The target was a TenA/THI-4 family protein from Alphaproteobacteria.

Target sequence: MQDEDIKLLRRIAAGGGRKYTAGNIDRSRYDRLVDLGWLTPFKTNISDVEYHVTEKGRATSTANVHD

Starting nanobody, numbered sequentially: DVQLVESGGGLVQAGGSLRLSCAASGFPFSDDNLYWGRQAPGKGREWVSGINSDPTYTAYAKSVKGRFTISRDNAKNTLYLQMNNLKPEDTALYYCARARNLSAMKLYWGQGTQVTVSS

A model of the two together, with the target as the first chain:
């Protein structure tokens, strides 16, 4: 579990639990969170993906309560 | 082996309704996000609608929003598209599709069912 992965997860969760991404981008950081079960990808057209925080992702985003 | 078989297409007059079905097999249907797309003659394939796996989220192309409703029955491994207030520009070959979580950029399409809307 990397600090950057948790930061990304928490940012998406705080933004309403969905992250829209368009076109041909480097998706490796999102794909890592999909692998961990924290996000699920949802296509919104031929080229675009919206990532949604899962129940596991939401639970993980609130875990490890440190200030 | 993965199969997606569309049905329910046909000829309908403008203003009419059709309900498309997509029978799925060969994969864990209830884990997948599912989609409808369409292709009119001489045009590229257009994304129409999508639905997530549980389902709690649906999305629609602007051209069909308010007229089409996507739904799924996970117990029957079946995806649906209810099409109301059909217009001639809805004439197309309609395809259902799936994407695995790790392959979100690549969709696997069925063979299609023809919808023809007469004026």
């Amino acid at each position: 579990m990397q600090d950057e992965d948790i930061k990304l997860l928490r940012r998406i969760a705080a933004g309403g639990g969905r992250k829209y991404t368009a076109g041909n981008i480097d998706r490796s950081r999102y794909d890592r969170l999909v692998d961990l079960g924290w996000l699920t990808p949802f296509k919104t057209n031929i080229s675009d993906v919206e990532y949604h925080v899962t129940e596991k992702g939401r639970a993980t985003s609130t875990a490890n309560v440190h200030d | 082996d993965v199969q997606l078989v569309e049905s329910g297409g046909g000829l309908v007059q403008a203003g009419g309704s059709l309900r498309l079905s997509c029978a799925a097999s060969g994969f864990p249907f209830s884990d997948d996000n599912l989609y409808w797309g369409r292709q009119a003659p001489g045009k590229g394939r257009e994304w129409v609608s999508g639905i997530n796996s549980d389902p709690t989220y649906t999305a629609y192309a602007k051209s069909v929003k308010g007229r089409f409703t996507i739904s799924r029955d996970n117990a029957k491994n079946t995806l649906y598209l209810q099409m109301n207030n059909l217009k001639p520009e809805d004439t197309a070959l309609y395809y259902c599709a799936r994407a695995r979580n790790l392959s979100a950029m690549k969709l696997y399409w069925g063979q299609g069912t023809q919808v023809t809307v007469s004026s």

All structures and changes in binding were predicted by a computational model, and none was measured.

The first mutant combined G50V, N52I and A59F in the binder's CDR2 and was predicted to be damaging relative to the parent, meaning the best design so far. All three side chains became larger and more hydrophobic, but neither design could be placed reliably on the target, so contacts offered no explanation.

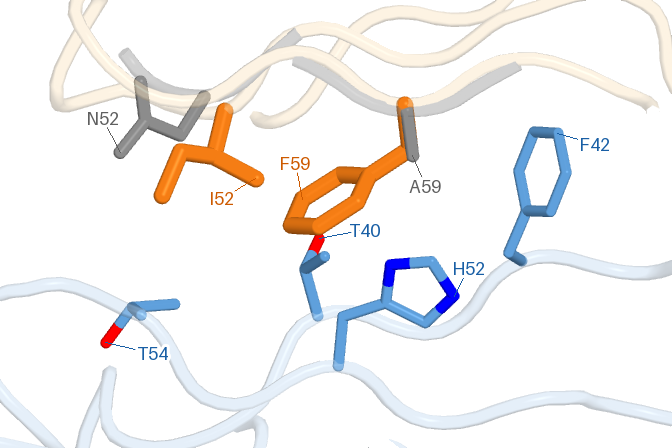
Binder mutations A59F and N52I near target T40, F42 and H52, with the parent laid onto the mutant's pose (old side chains gray, new ones orange, target residues blue). The close-ups each come from a single predicted structure, whose polar contacts are dashed; a bond that most other predictions lack is treated as absent in the text.

N101G and M105L, in CDR3, were predicted to be tolerated, leaving the modelled interaction about the same. Removing an amide and exchanging one hydrophobic side chain for another left the binding position uncertain, and the starting design remained the parent.

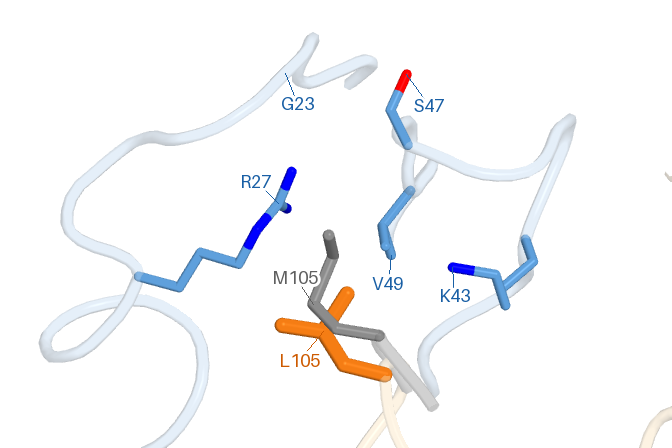
Binder M105L with target R27, K43, S47 and V49.

With N52M in CDR2 and A104P in CDR3, the modelled interaction became much stronger. The binder now adopted a defined pose, with M52 against target F42 and H52, whose rings plausibly suited a flexible, nonpolar side chain. Binder P104 made no consistent contact, although proline may have stiffened the loop. Their contributions could not be separated, and both were carried forward.

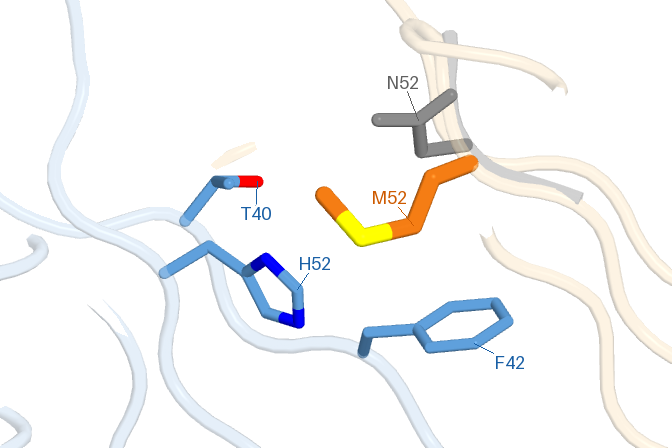
Binder N52M with target T40, F42 and H52.

Adding D32Y, Y57R and L102R, one in each CDR, weakened the modelled interaction. Binder Y57 had rested against target R18 and H52, whereas R57 met target F42 and formed a salt bridge with E50. Binder position 32 stayed out of steady contact, and R102 only grazed target D35. Nearby, binder S103 lost target D31 and its hydrogen bond to D35, while P104 replaced M105 against target P41. No single cause stood out.

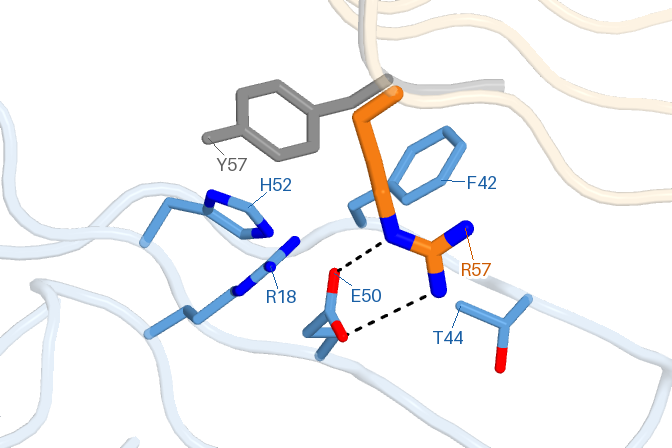
Binder Y57R with target R18, F42, E50 and H52.

M52D with N101F was predicted to be severely damaging. No reliable pose remained. Aspartate put a charge where methionine had lain against target F42 and H52, and phenylalanine could not reproduce an asparagine side chain's hydrogen bonding beside target T40. Either could have contributed.

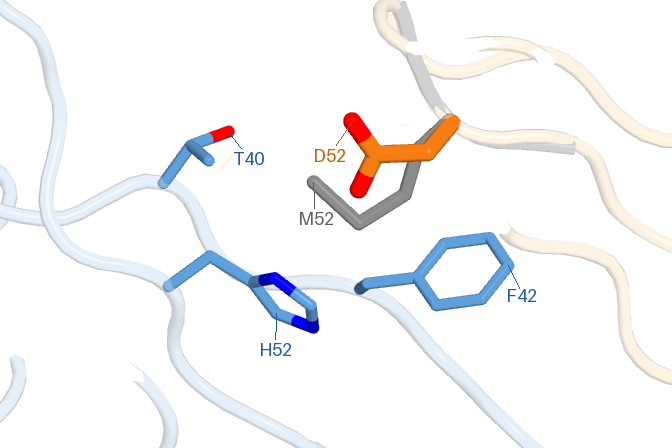
Binder M52D, laid onto the parent's pose, with target T40, F42 and H52.

The CDR2 pair S53P and Y57R gave a weaker modelled interaction. Binder position 53 had no steady contact before or after. R57 kept the tyrosine's contact with target R18 but lost H52, and placing two positive side chains together may have been unfavorable.

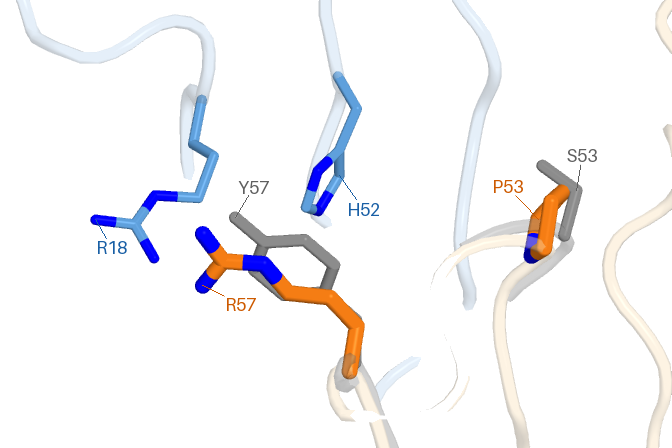
Binder Y57R and S53P with target R18 and H52.

Combining N33V, G50A and N101S made the modelled interaction much weaker. The pose became uncertain. In the parent's CDR1, N33 had hydrogen-bonded to target T40 and the backbone of P41 while lying against F42, and valine's side chain could form no such bonds. That was a plausible cause, but binder G50 had also brushed target F42, and N101 had bonded to target T40.

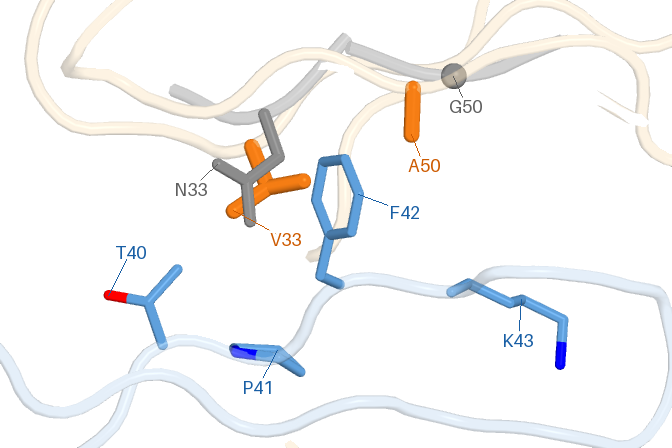
Binder N33V and G50A with target T40, P41, F42 and K43.

The mutant carrying Y57W and N101I was predicted to be damaging. Tryptophan preserved the contacts with target R18 and H52, whereas isoleucine lost the hydrogen bond to target T40 and only skimmed V34. Binder S103 also let go of target D31 and D35. The CDR3 changes therefore seemed the likelier cause.

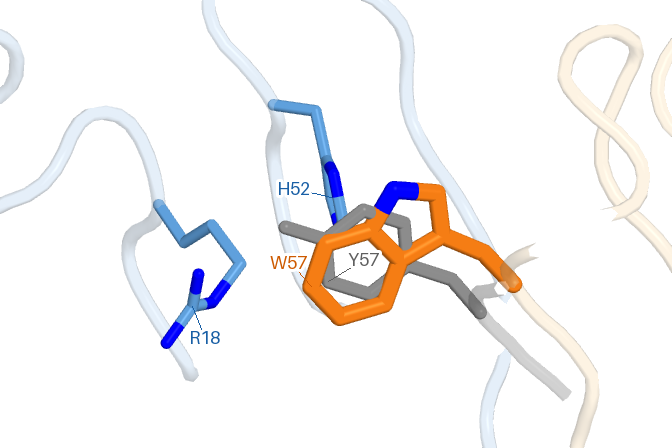
Binder Y57W with target R18 and H52.

Y57S and L102H together weakened the modelled interaction. Histidine, like leucine, made only glancing contact with target V34 and D35. The small serine scarcely reached target F42 and H52, suggesting a cost from giving up the tyrosine's packing without a replacement.

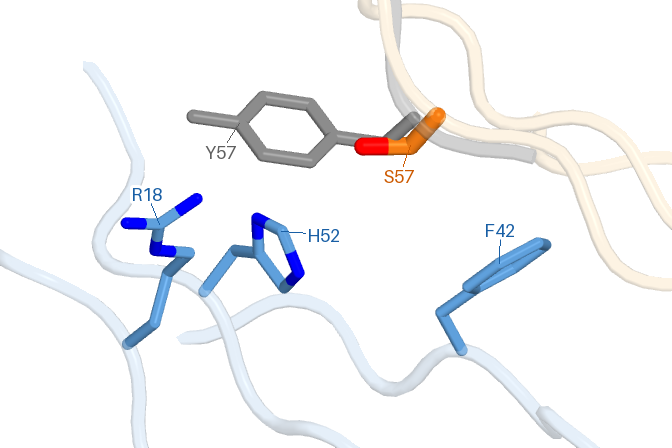
Binder Y57S with target R18, F42 and H52.

For N33D with Y57R, the prediction was strongly damaging. The binder could no longer be positioned with confidence. Aspartate resembles asparagine in shape but is charged and lacks its side-chain hydrogen-bond donor, which the target backbone at P41 may have required. Y57R could have added to the loss.

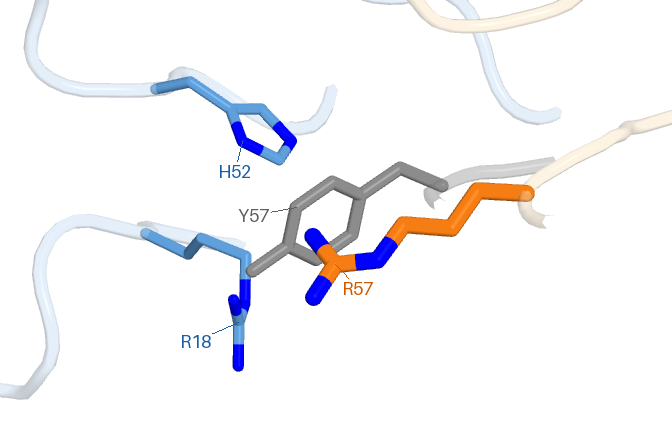
Binder Y57R with target R18 and H52.

When Y57R was paired with L102P, the modelled interaction got weaker. Binder R57 formed a salt bridge with target E50 but stayed near the positive R18. Binder P102 settled against target D31, V34 and D35, while S103 lost its contacts with that helix. The gains apparently did not offset the lost contacts and possible repulsion.

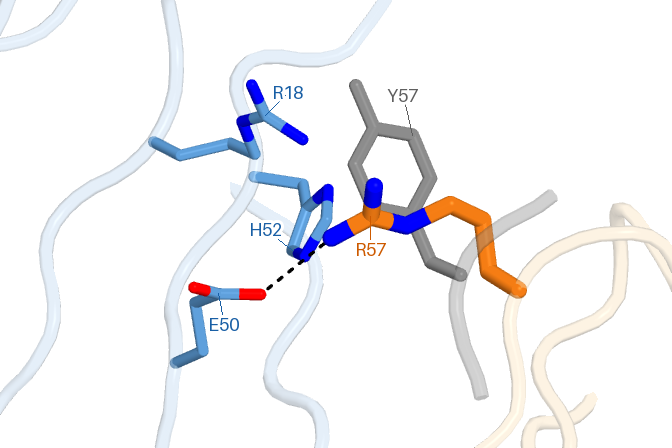
Binder Y57R with target R18, E50 and H52.

Y57K plus L102F was predicted to be damaging. Lysine only brushed target F42 and H52 and formed no salt bridge, while phenylalanine hardly reached target D31 and V34. With binder S103 also released from the helix, neither new side chain appeared to replace what was lost.

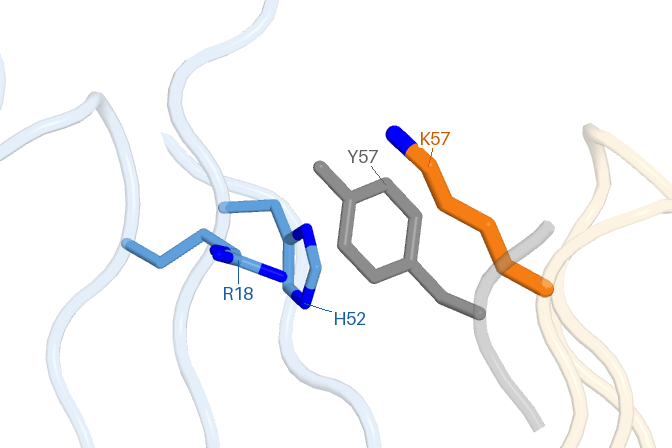
Binder Y57K with target R18 and H52.

T56S in CDR2, with A99R and L102R in CDR3, was predicted to be advantageous. Where leucine had only grazed the target helix, R102 lay against target V34 and D35, hydrogen-bonded to the V34 backbone and formed a salt bridge with D35. A long, positive side chain plausibly suited this acidic patch, compensating for the loss of binder S103's contacts there. Binder R99 newly reached target P41, P104 met target P41 and V49, and M105 moved from target P41 to S47. Binder position 56 had no steady contact in either form. All three mutations entered the parent.

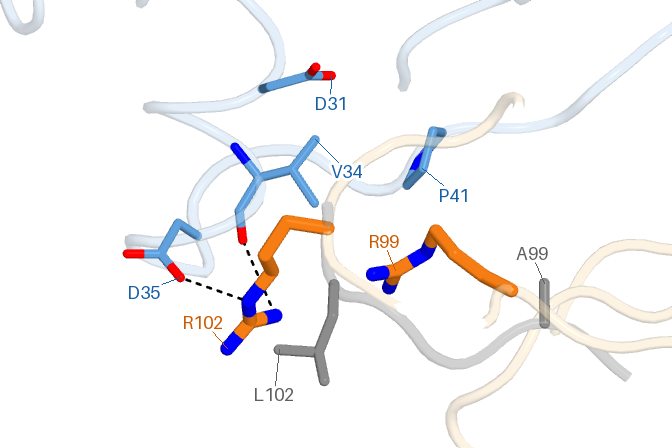
Binder L102R and A99R with target D31, V34, D35 and P41.

On this parent, S53P and Y57R produced a weaker modelled interaction. Binder position 57 exchanged its contact with target H52 for a place near the like-charged R18, with no salt bridge to offset the likely repulsion. Binder P53 made no consistent contact, and M105 lost target S47.

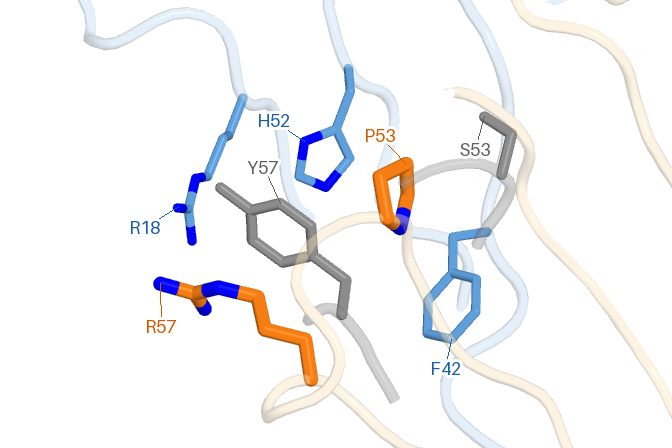
Binder Y57R and S53P with target R18, F42 and H52.

N33E with P104L was predicted to be highly damaging. Leucine retained proline's contacts with target P41 and V49. Glutamate still touched target T40 and F42 but lost the hydrogen bonds to T40 and the P41 backbone. This pointed toward binder position 33, although R102 also lost its packing against target V34, and M105 its contact with target S47.

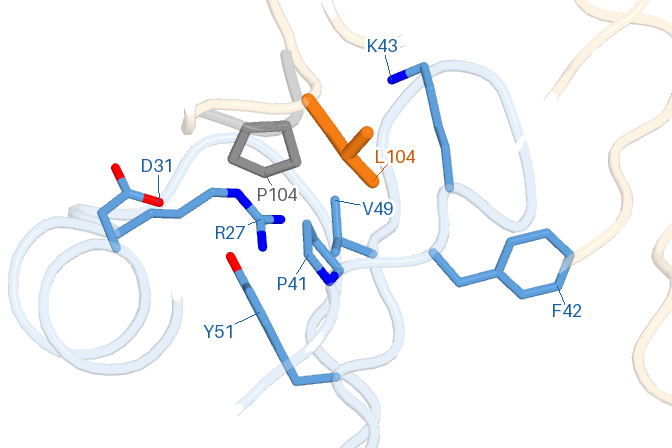
Binder P104L with target P41, V49 and Y51.

With D32Y and Y57R, the modelled interaction got stronger, and both were kept. Binder position 57 left target H52 to lie against F42 and form a salt bridge with E50, without crowding R18, while binder Y32 made no steady contact. Both mutations had appeared with L102R in the fourth mutant, which differed from this one only in lacking T56S and A99R. Their value therefore seemed to depend on the surrounding sequence.

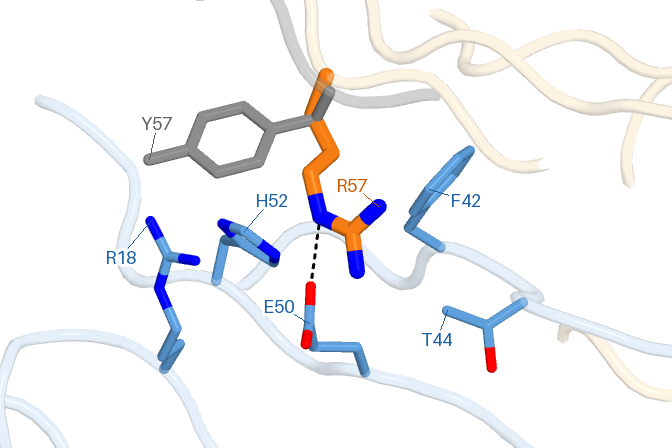
Binder Y57R with target R18, F42, E50 and H52.

N33G and P104A greatly weakened the modelled interaction. Glycine gave up the contacts with target T40, P41 and F42, and alanine kept target P41 but lost V49. Binder L107 also parted from target K43. Losing the asparagine's hydrogen bonds probably mattered, although its effect was not isolated.

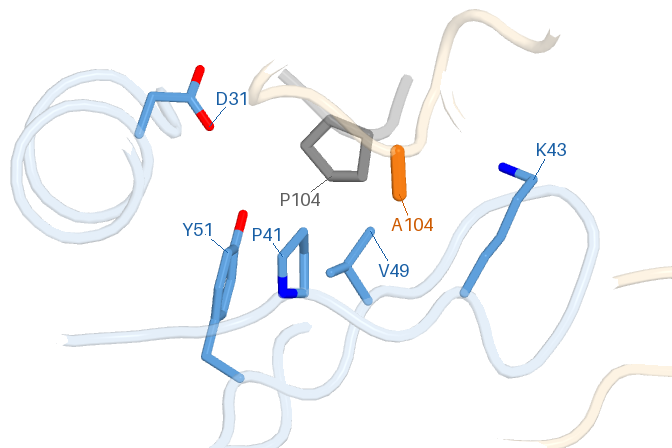
Binder P104A with target P41, K43 and V49.

The best design overall carried D32Y, N52M, T56S, Y57R, A99R, L102R and A104P. Its modelled interaction was much stronger than that of the starting nanobody, and its interface was predicted with moderate confidence.

Final sequence: DVQLVESGGGLVQAGGSLRLSCAASGFPFSDYNLYWGRQAPGKGREWVSGIMSDPSRTAYAKSVKGRFTISRDNAKNTLYLQMNNLKPEDTALYYCARRRNRSPMKLYWGQGTQVTVSS

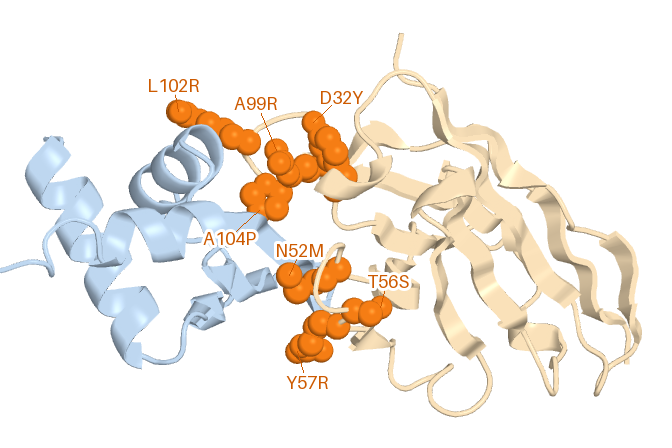
The whole final complex, with the target pale blue, the binder pale orange and side chains that differ from the start as orange spheres.

Taken together, the predictions favored a binder that covered the target's strands around F42 and reached the acidic helix nearby. They favored asparagine at binder position 33, bonded to target T40 and the P41 backbone, and a flexible, nonpolar methionine at 52 against target F42 and H52. In CDR3, they favored proline at 104 against target P41 and V49, with arginines at 99 and 102 reaching target P41 and D35, respectively. Binder Y35, A59, L107 and framework W47 covered target F42 through I46, and binder M105 met target R27.

Arginine at binder position 57 was favored only in a suitable background, where it paired with target E50 and stayed clear of R18. The predictions disfavored mutants that left this position beside a like charge or scarcely in contact, as well as those that gave up binder N101's hydrogen bond to target T40. The largest predicted losses accompanied replacing binder N33 or putting aspartate at 52, though always alongside other mutations.